Fitting a nanobody to an acidic, helical face of acyl carrier protein

The target is acyl carrier protein from Ruminococcus, and the binder is a nanobody. The site poses a mixed chemical problem. Much of its surface is acidic, which invites positive charge, but between the acids lie greasy leucine and isoleucine side chains and small polar serines. A binder has to pair with the acids, cover the greasy patches and avoid bringing its own negative charges too close. All structures and effects described here are computed, not measured in an experiment.

Target sequence: MKVDIERVIEIIREELCVDDDVEINGDTKLRQELEMDSLDTISLISALEDEYDINEELNYTDLITVNDIVDVIKQYV
Starting nanobody sequence: QVQLQESGGGLVQAGGSLRLSCAASGNTSSFSDAGWYRQAPGKEREFVAAISYRGATAYADSVKGRFTISRDNAKNTVYLQMNSLKPEDTAVYYCASEKKAYWGQGTQVTVSS

Folding the sequences together gives this model.
Amino acid sequence: MKVDIERVIEIIREELCVDDDVEINGDTKLRQELEMDSLDTISLISALEDEYDINEELNYTDLITVNDIVDVIKQYV
Amino acid sequence: QVQLQESGGGLVQAGGSLRLSCAASGNTSSFSDAGWYRQAPGKEREFVAAISYRGATAYADSVKGRFTISRDNAKNTVYLQMNSLKPEDTAVYYCASEKKAYWGQGTQVTVSS
């Protein structure tokens, strides 16, 4: 399955409750621009694992941008 | 439409332990991932610990090794075991649902020296 960044952004917007008028792209910084905290992080990671049928824990310690999420998911699909 | 109720707070001496509970009621199908936050007087609310529906956990650096978050999905309840308590842990502790859509009323924890 190919990782579609627009689908990843859709999941991020839902899990972090990001308003529709806020721009999200590959370079968007999750904590600095979207105010992601640790509860948000575990929820987002769980949603991504479900979406991409990942049965292993994702390595999320260095996730800074949306592109970082896409790169990590690509390792498992 | 989810109600969260914290319990288990109280007064304890430094070095002591408490166990907090957060029970969800109402439309509990909306109760999934959850977290504990705390707020001391005059300070901003801060993250303490979180747990996913599957059991993955995260902790603030200040509580790692002393606090343990857990859950019982059959009871729609999340717990916070607090060991080796310090006066700096004194705060009102709040339970929050995923997306921070619902919050409990809080339970006071006071750690005396």
């Amino acid at each position: 399955m190919k990782v579609d960044i627009e689908r990843v952004i859709e999941i991020i917007r839902e899990e972090l409750c990001v308003d529709d008028d806020v721009e999200i792209n590959g370079d968007t910084k999750l904590r600095q621009e979207l105010e992601m905290d640790s509860l948000d992080t575990i929820s987002l990671i769980s949603a991504l694992e479900d979406e991409y049928d990942i049965n292993e824990e994702l390595n999320y310690t260095d996730l800074i941008t949306v592109n970082d999420i896409v790169d990590v998911i690509k390792q498992y699909v | 439409q989810v109600q969260l109720q914290e319990s288990g707070g109280g007064l304890v001496q430094a070095g002591g332990s408490l166990r907090l509970s957060c029970a969800a009621s109402g439309n509990t199908s909306s109760f999934s991932d959850a977290g504990w936050y705390r707020q001391a007087p005059g300070k901003e609310r801060e993250f303490v610990a979180a747990i996913s529906y599957r059991g993955a956990t995260a902790y603030a650096d200040s509580v790692k090794g002393r606090f343990t978050i857990s859950r019982d999905n059959a009871k729609n309840t999340v717990y916070l075991q607090m060991n080796s308590l310090k006066p700096e842990d004194t705060a009102v502790y709040y339970c929050a649902s995923e997306k921070k859509a619902y919050w409990g009323q809080g339970t006071q924890v006071t750690v005396s020296s």

Numbering runs sequentially along each chain. In the starting model, three binder loops and part of the framework meet the target. In CDR1, Asp33 hydrogen-bonds to target Ser43. In CDR2, Ala50 lies against target Leu39, Ala58 touches target Ile42, and Arg54 forms salt bridges with target Glu49 and Asp50. In CDR3, Lys99 pairs with target Glu14 and Lys100 with target Asp37 and Asp40, while Glu98 sits near target Glu15, an acid beside an acid. Framework residues Tyr37 and Phe47 reach target Asp37 and Ser38. Each round makes two substitutions in the baseline, the best design so far, and keeps them only if the predicted binding improves.

The first round combines A34F in CDR1 with Y53R in CDR2. Together they bring a predicted gain, and both are carried forward. Tyr53 has no steady contact with the target, whereas Arg53 rests against target Ser46 and forms a salt bridge with target Asp50. Residue 34 only grazes target Leu39, as alanine or as phenylalanine. The new charge pair is a likely contributor, though the two substitutions are not tested apart.

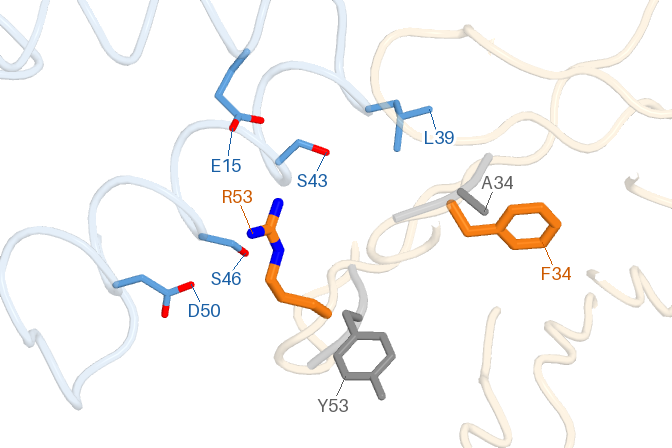
Y53R and A34F, with the old side chains in gray, the new ones in orange and target residues Glu15, Leu39, Ser43, Ser46 and Asp50 in blue. Only one of the repeated predictions is pictured each time, with dashes for its possible hydrogen bonds; the text follows the consensus of the predictions, so the two can differ.

Next come A56L in CDR2 and E98G in CDR3. The pair is predicted to improve binding and joins the baseline. Ala56 just reaches target Ile42, while Leu56 covers target Ile42 and Ile45 and touches Glu57. At position 98, glycine removes a negative charge from an acidic neighborhood and keeps only a faint contact with target Leu39. Arg53 now pairs with target Glu15. Greater greasy contact and less repulsion could both help, but the round cannot divide the credit.

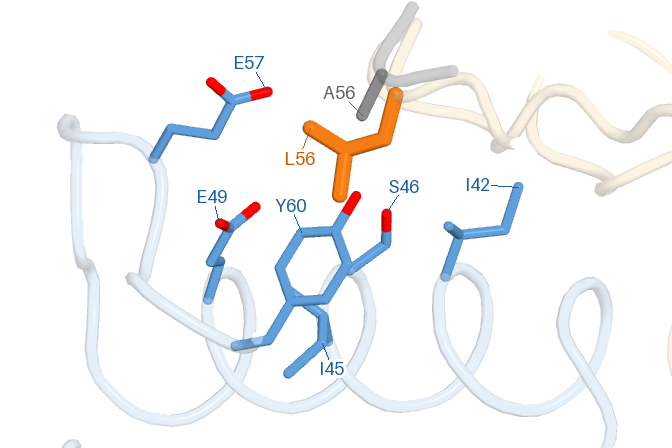
A56L, shown with target residues Ile42, Ile45, Ser46, Glu49, Glu57 and Tyr60.

The third round pairs F34M in CDR1 with R54E in CDR2. The predicted effect is negative, so the baseline stays as it is. Arg54 had salt bridges with target Glu49 and Asp50 and a side-chain hydrogen bond to the backbone of target Ile54. Glu54 has none of these and sits close to Asp50 with the same charge. Reversing the charge beside two acids probably hurts; residue 34 still only grazes Leu39.

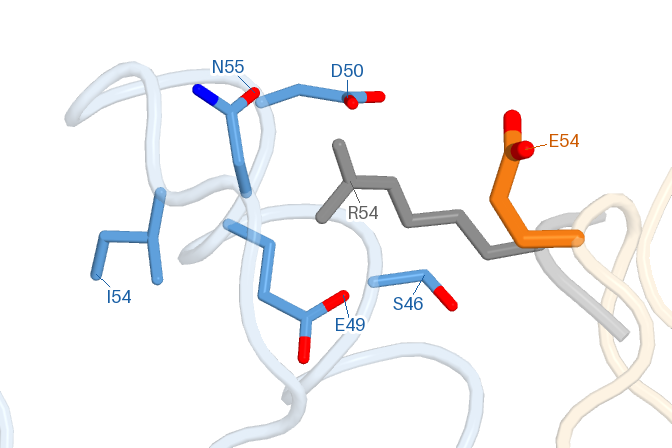
R54E, shown with target residues Ser46, Glu49, Asp50, Ile54 and Asn55.

R53S in CDR2 is then tried with K99R in CDR3. Binding is predicted to weaken, and neither substitution is kept. Arg99 gains a salt bridge with target Glu15 while still resting against Glu15 and Cys17. Ser53, however, is too short to replace the contacts that Arg53 made with Glu15 and Ser46, and it touches nothing steadily. The new pairing at 99 apparently does not make up for the other losses, which include the hydrogen bond from Ser52 to target Ser46.

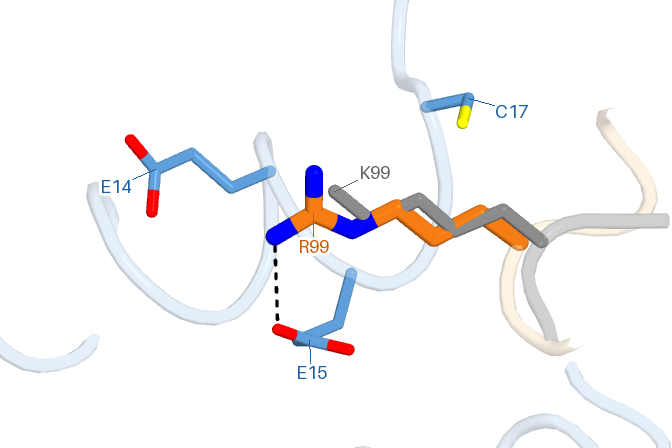
K99R, shown with target residues Glu14, Glu15 and Cys17.

The following round makes D33E in CDR1 and K100L in CDR3. A large predicted loss follows, and the baseline is unchanged. Asp33 hydrogen-bonds to target Ser43, and Lys100 pairs with target Asp37 and Asp40. The model finds no dependable placement for the altered binder, so its new contacts cannot be read. Leucine has no charge to offer the two acids, a plausible part of the loss, while glutamate keeps the charge of Asp33 but is longer.

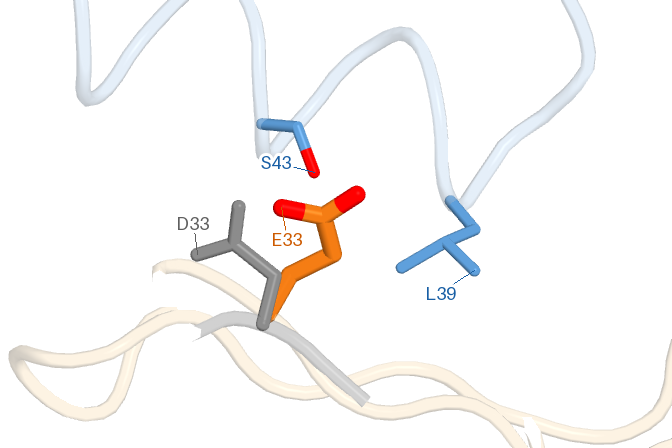
D33E, laid onto the earlier design's pose, with target residues Leu39 and Ser43.

F34L in CDR1 and A50F in CDR2 are made together next. They are predicted to impair binding severely, and both are dropped. Ala50 sits snugly against target Leu39 and Ile42, and Phe34 lies nearby with only a slight touch on Leu39. The variant has no trustworthy pose. A bulky phenylalanine may not fit where alanine does, but this remains an inference from size.

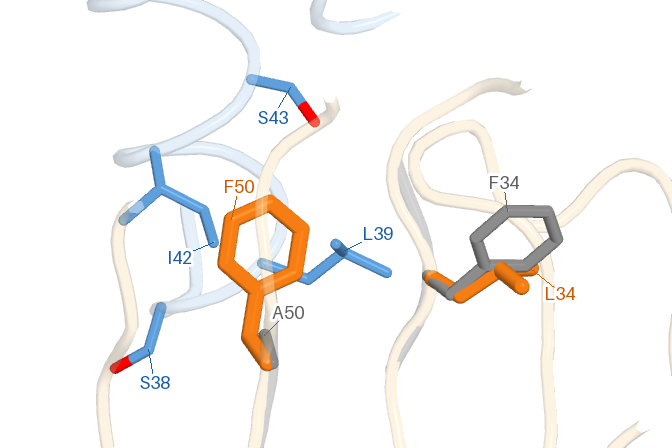
A50F and F34L, laid onto the earlier design's pose, with target residues Ser38, Leu39, Ile42 and Ser43.

Two CDR2 neighbors change in the next round, S52M and R54Y. The predicted effect is strongly negative, and the baseline holds. Ser52 rests against target Ile42 and hydrogen-bonds to target Ser46; Arg54 carries the charge pairs with Glu49 and Asp50. Methionine cannot make the serine's hydrogen bond, and tyrosine lacks arginine's positive charge. With no reliable placement to inspect, the damage cannot be assigned to one or the other.

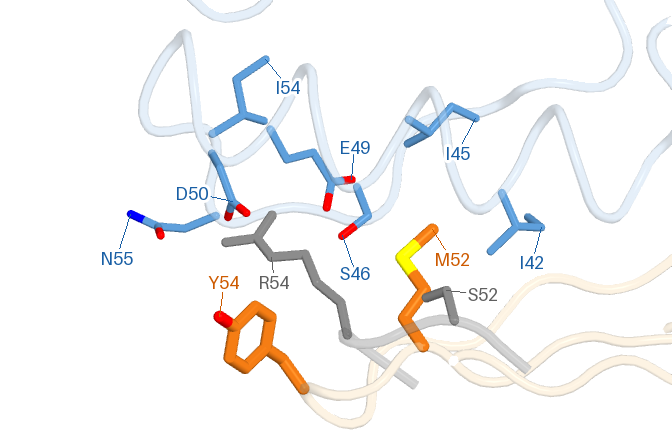
R54Y and S52M, shown with target residues Ile42, Ile45, Ser46, Glu49, Asp50, Ile54 and Asn55.

D33R in CDR1 now accompanies L56Q in CDR2. The outcome is another large predicted loss, and neither is adopted. Leu56 lies over target Ile42 and Ile45, where a polar glutamine is a poorer match for greasy surroundings. Arg33 would bring a positive charge near target Glu15, which looks attractive on paper, yet the pair yields no dependable pose. Charge attraction alone evidently does not rescue this combination.

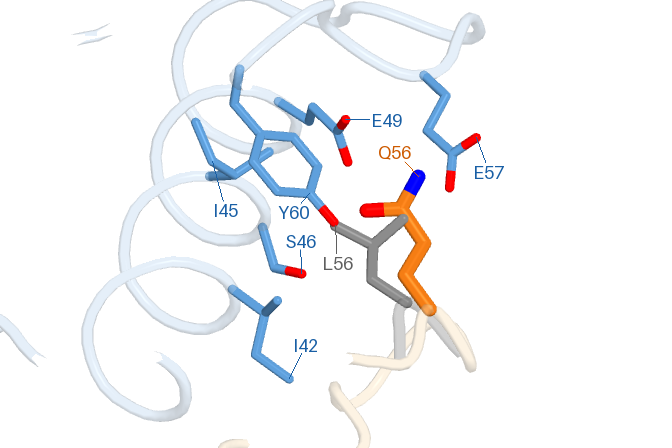
L56Q, laid onto the earlier design's pose, with target residues Ile42, Ile45, Ser46, Glu49, Glu57 and Tyr60.

The next round joins F34Y in CDR1 to G98E in CDR3, which restores the starting residue at 98. Predicted binding falls sharply, and the baseline keeps Phe34 and Gly98. Glu98 again places a negative charge near target Glu15, and the salt bridge from Arg53 to that same Glu15 disappears. Repulsion between the acids is a reasonable explanation. Tyr34 makes the same faint contact with Leu39 as phenylalanine does, so its share is unclear.

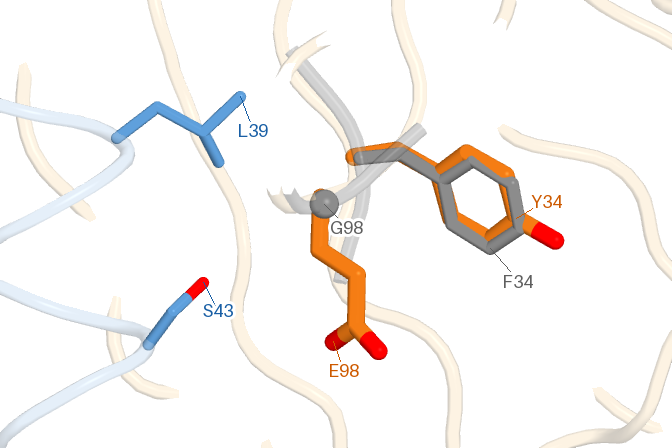
G98E and F34Y, shown with target residues Leu39 and Ser43.

F34E in CDR1 and A50L in CDR2 follow. This pair also brings a large predicted loss and is set aside. Leu50 is greasy like alanine but bulkier, and Glu34 adds a negative charge close to an acidic surface. Either could be harmful; without a settled pose, the contacts cannot say which matters more.

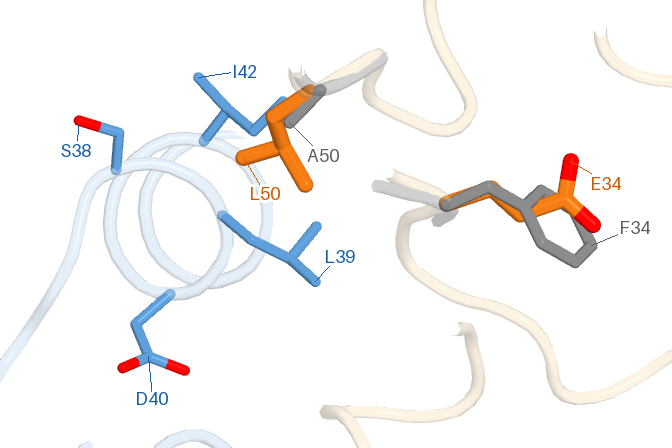
A50L and F34E, laid onto the earlier design's pose, with target residues Ser38, Leu39, Asp40 and Ile42.

Both substitutions of the next round lie in CDR2: R53W and A58L. Together they are predicted to impair binding badly, and the baseline remains. Trp53 rests against target Asp50 but cannot form the salt bridge that Arg53 has with Glu15. Leu58 actually broadens its contact, touching target Ser38, Ile42 and Tyr60 where Ala58 makes only light contact. More surface touched is therefore not enough here, and the lost charge pair may be one reason.

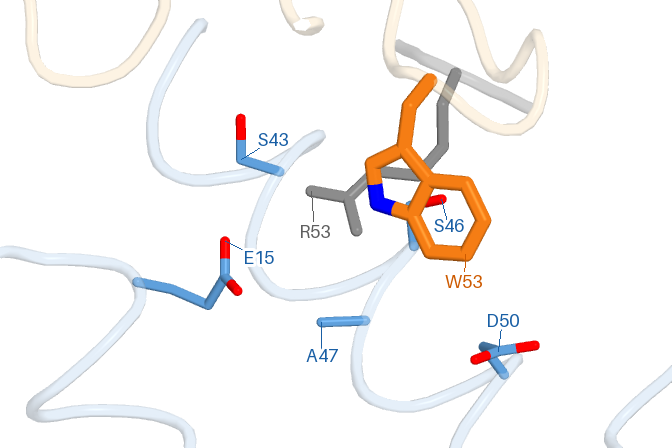
R53W, shown with target residues Glu15, Ser43, Ser46, Ala47 and Asp50.

G98E returns, this time with K99N beside it in CDR3. The predicted loss is again large, and neither change is kept. Asn99 still touches target Cys17 but no longer rests against Glu15, and Glu98 has only a slight contact with target Ser43. Swapping a positive side chain for a neutral one while adding a negative one makes the loop less suited to an acidic surface, a likely reason for the result.

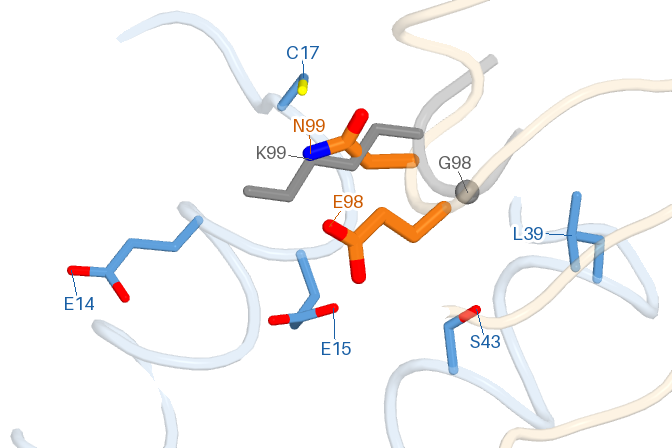
K99N and G98E, shown with target residues Glu14, Glu15, Cys17, Leu39 and Ser43.

Methionine then replaces two residues at once, as D33M in CDR1 and A50M in CDR2. Predicted binding drops steeply, so the baseline is retained. Methionine at 33 cannot provide the hydrogen bond that Asp33 makes to target Ser43, and at 50 it is larger than the alanine nestled against Leu39 and Ile42. Both differences may count, but the model offers no firm pose from which to judge.

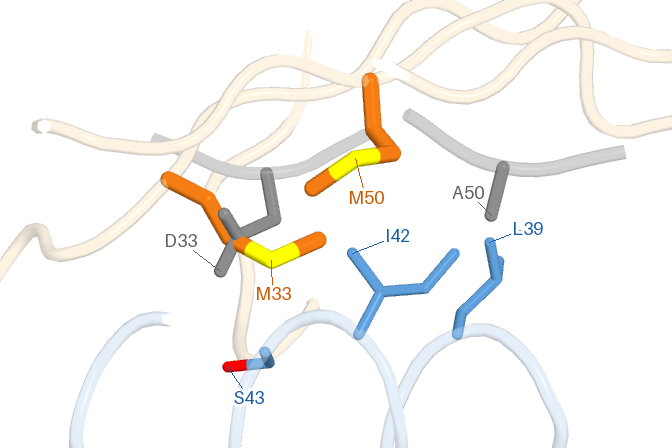
D33M and A50M, shown with target residues Leu39, Ile42 and Ser43.

The next pair is D33N in CDR1 with R53Q in CDR2. A large predicted loss results, and both are rejected. Asn33 keeps the hydrogen bond and the contact with target Ser43, so those contacts do not explain the drop. Gln53, by contrast, has no steady contact, and the salt bridge to Glu15 is gone. Ser52 also loses its hold on target Ile42 and Ser46. The missing positive charge at 53 is the clearer suspect.

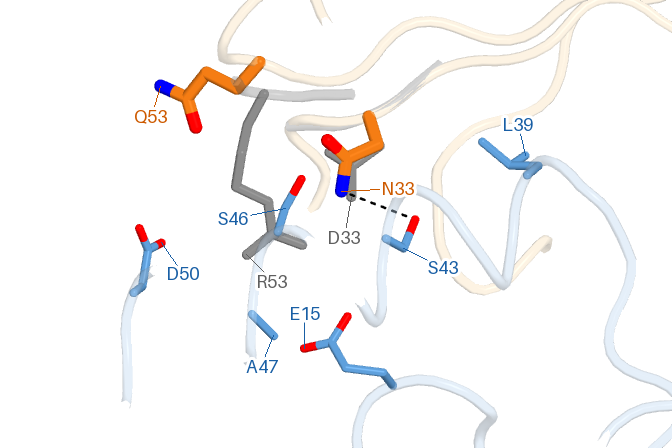
D33N and R53Q, shown with target residues Glu15, Leu39, Ser43, Ser46, Ala47 and Asp50.

S32H in CDR1 and G55N in CDR2 are introduced together. The predicted effect is positive, and both enter the baseline. Neither position has a steady contact with the target before or after the change, so the contacts do not explain the gain.

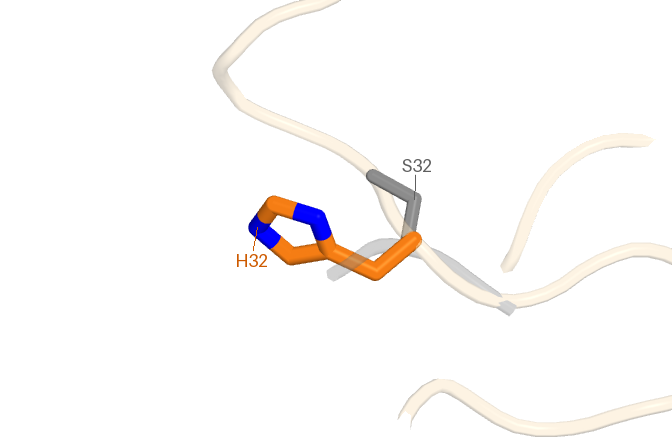
S32H, with no target residue close enough to be drawn.

R54A in CDR2 and K100Y in CDR3 form the next round. They are predicted to impair binding greatly, and the baseline is untouched. Each removes a positive charge: Arg54 pairs with target Glu49 and Asp50, Lys100 with target Asp37 and Asp40. Losing both sets of charge pairs would fit the result, although the variant's own pose is too uncertain to confirm it.

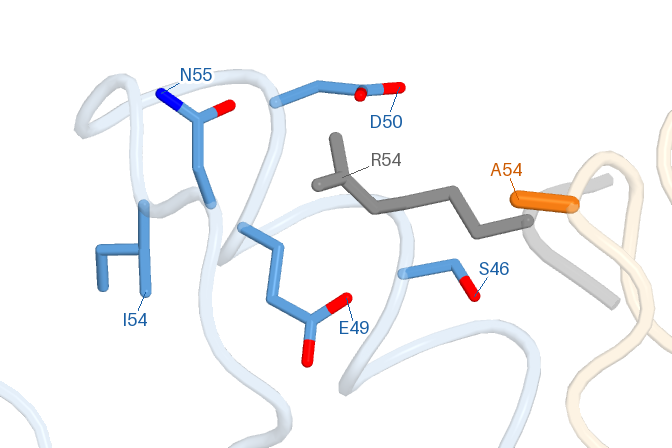
R54A, laid onto the earlier design's pose, with target residues Ser46, Glu49, Asp50, Ile54 and Asn55.

Position 54 changes again in R54K, alongside D33Q in CDR1. The outcome is a large predicted loss, and neither substitution goes forward. Lysine keeps the positive charge, so charge alone does not account for the drop. It is a different shape from arginine and may not reproduce all of Arg54's contacts, while glutamine removes the charge of Asp33. No reliable pose separates the two effects.

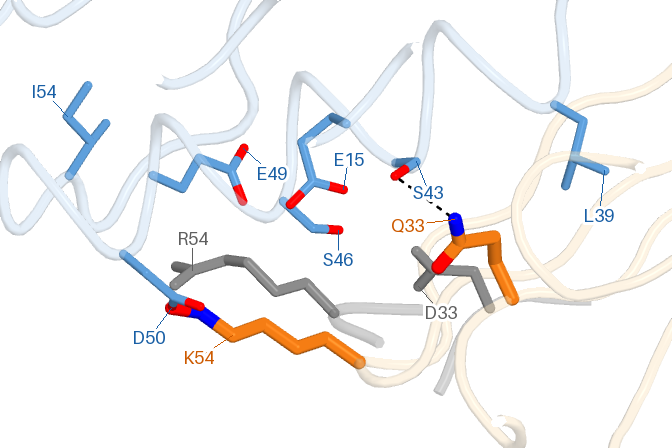
R54K and D33Q, shown with target residues Glu15, Leu39, Ser43, Ser46, Glu49, Asp50 and Ile54.

F34V in CDR1 is tested with R53L in CDR2. Binding is predicted to suffer heavily, and the baseline stands. Leu53 finds no steady contact, so the salt bridge with target Glu15 is lost, and Arg54 no longer rests against target Ser46 and Glu49. A greasy side chain seems a poor substitute for arginine among these acids. Val34 still only brushes Leu39, which says little about its contribution.

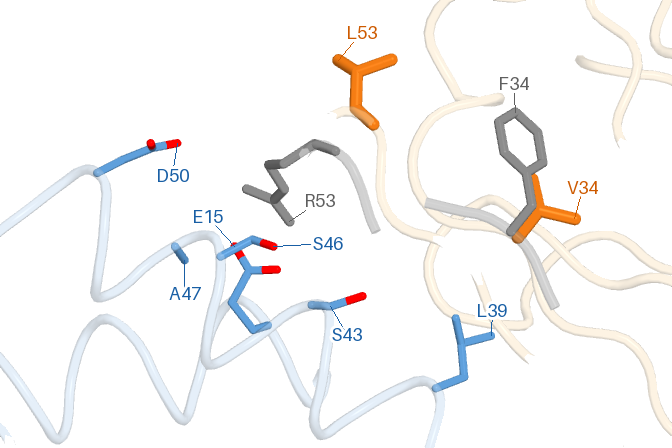
R53L and F34V, shown with target residues Glu15, Leu39, Ser43, Ser46, Ala47 and Asp50.

The last round puts G35K in CDR1 together with S52E in CDR2. The predicted loss is large, and neither is accepted. Gly35 barely meets target Leu39, in a spot where a long lysine may be hard to fit. Glu52 replaces a small serine with a larger, negative side chain near an acidic surface. Both are plausible problems, but no settled pose shows which dominates.

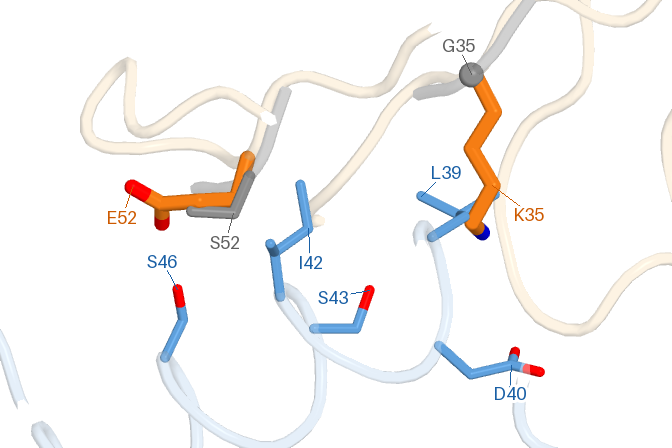
S52E and G35K, laid onto the earlier design's pose, with target residues Leu39, Asp40, Ile42, Ser43 and Ser46.

The best design overall is therefore the baseline that carries A34F, Y53R, A56L, E98G, S32H and G55N. Compared with the starting nanobody, it shows a large predicted gain, and its modelled interface is confident. Whether it binds in reality is unknown.

Final nanobody sequence: QVQLQESGGGLVQAGGSLRLSCAASGNTSSFHDFGWYRQAPGKEREFVAAISRRNLTAYADSVKGRFTISRDNAKNTVYLQMNSLKPEDTAVYYCASGKKAYWGQGTQVTVSS

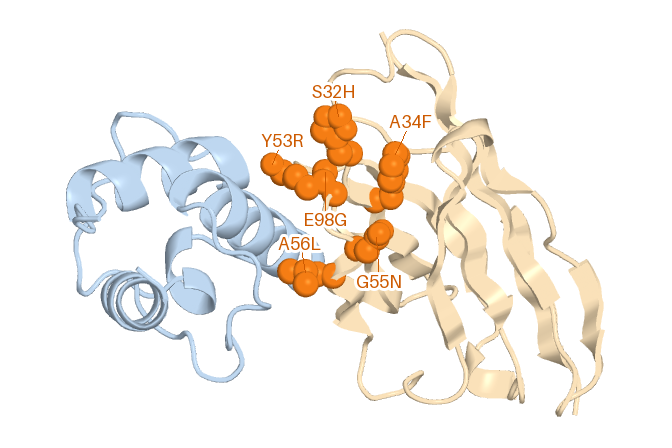
The whole final complex, with the target in pale blue, the binder in pale orange and the side chains that differ from the start as orange spheres.

What this target wants, according to the predictions, is positive charge in the right places around a compact greasy contact. CDR2 carries much of the interface. The predictions favor arginine at 53, facing target Glu15 and Ser46: serine, tryptophan, glutamine and leucine all appear in losing pairs. They also favor arginine at 54, facing Glu49 and Asp50, where glutamate, tyrosine, alanine and even lysine appear in losing pairs. Lysine at 100 suits Asp37 and Asp40, and neither leucine nor tyrosine is favored there.

Between the charges, the predictions favor a greasy leucine at 56 over Ile42 and Ile45, and a small alanine at 50, where phenylalanine, leucine and methionine all accompany large losses. A small serine at 52, able to hydrogen-bond to Ser46, is also favored. Asp33 is the exception to the charge rule. It sits near Glu15, yet all five replacements tried, including the similar glutamate and asparagine, come with large predicted losses, so it is best left alone. Phenylalanine at 34 is likewise favored, though its slight contact does not show why.

The main things to avoid are extra negative charge facing the acids, as with glutamate at 98 or 54, and bulk in tight spots such as 50. Extra contact is no guarantee either, as A58L shows in its pairing with R53W. Because every round changes two residues, these lessons describe patterns across pairs, not the proven effect of any single side chain.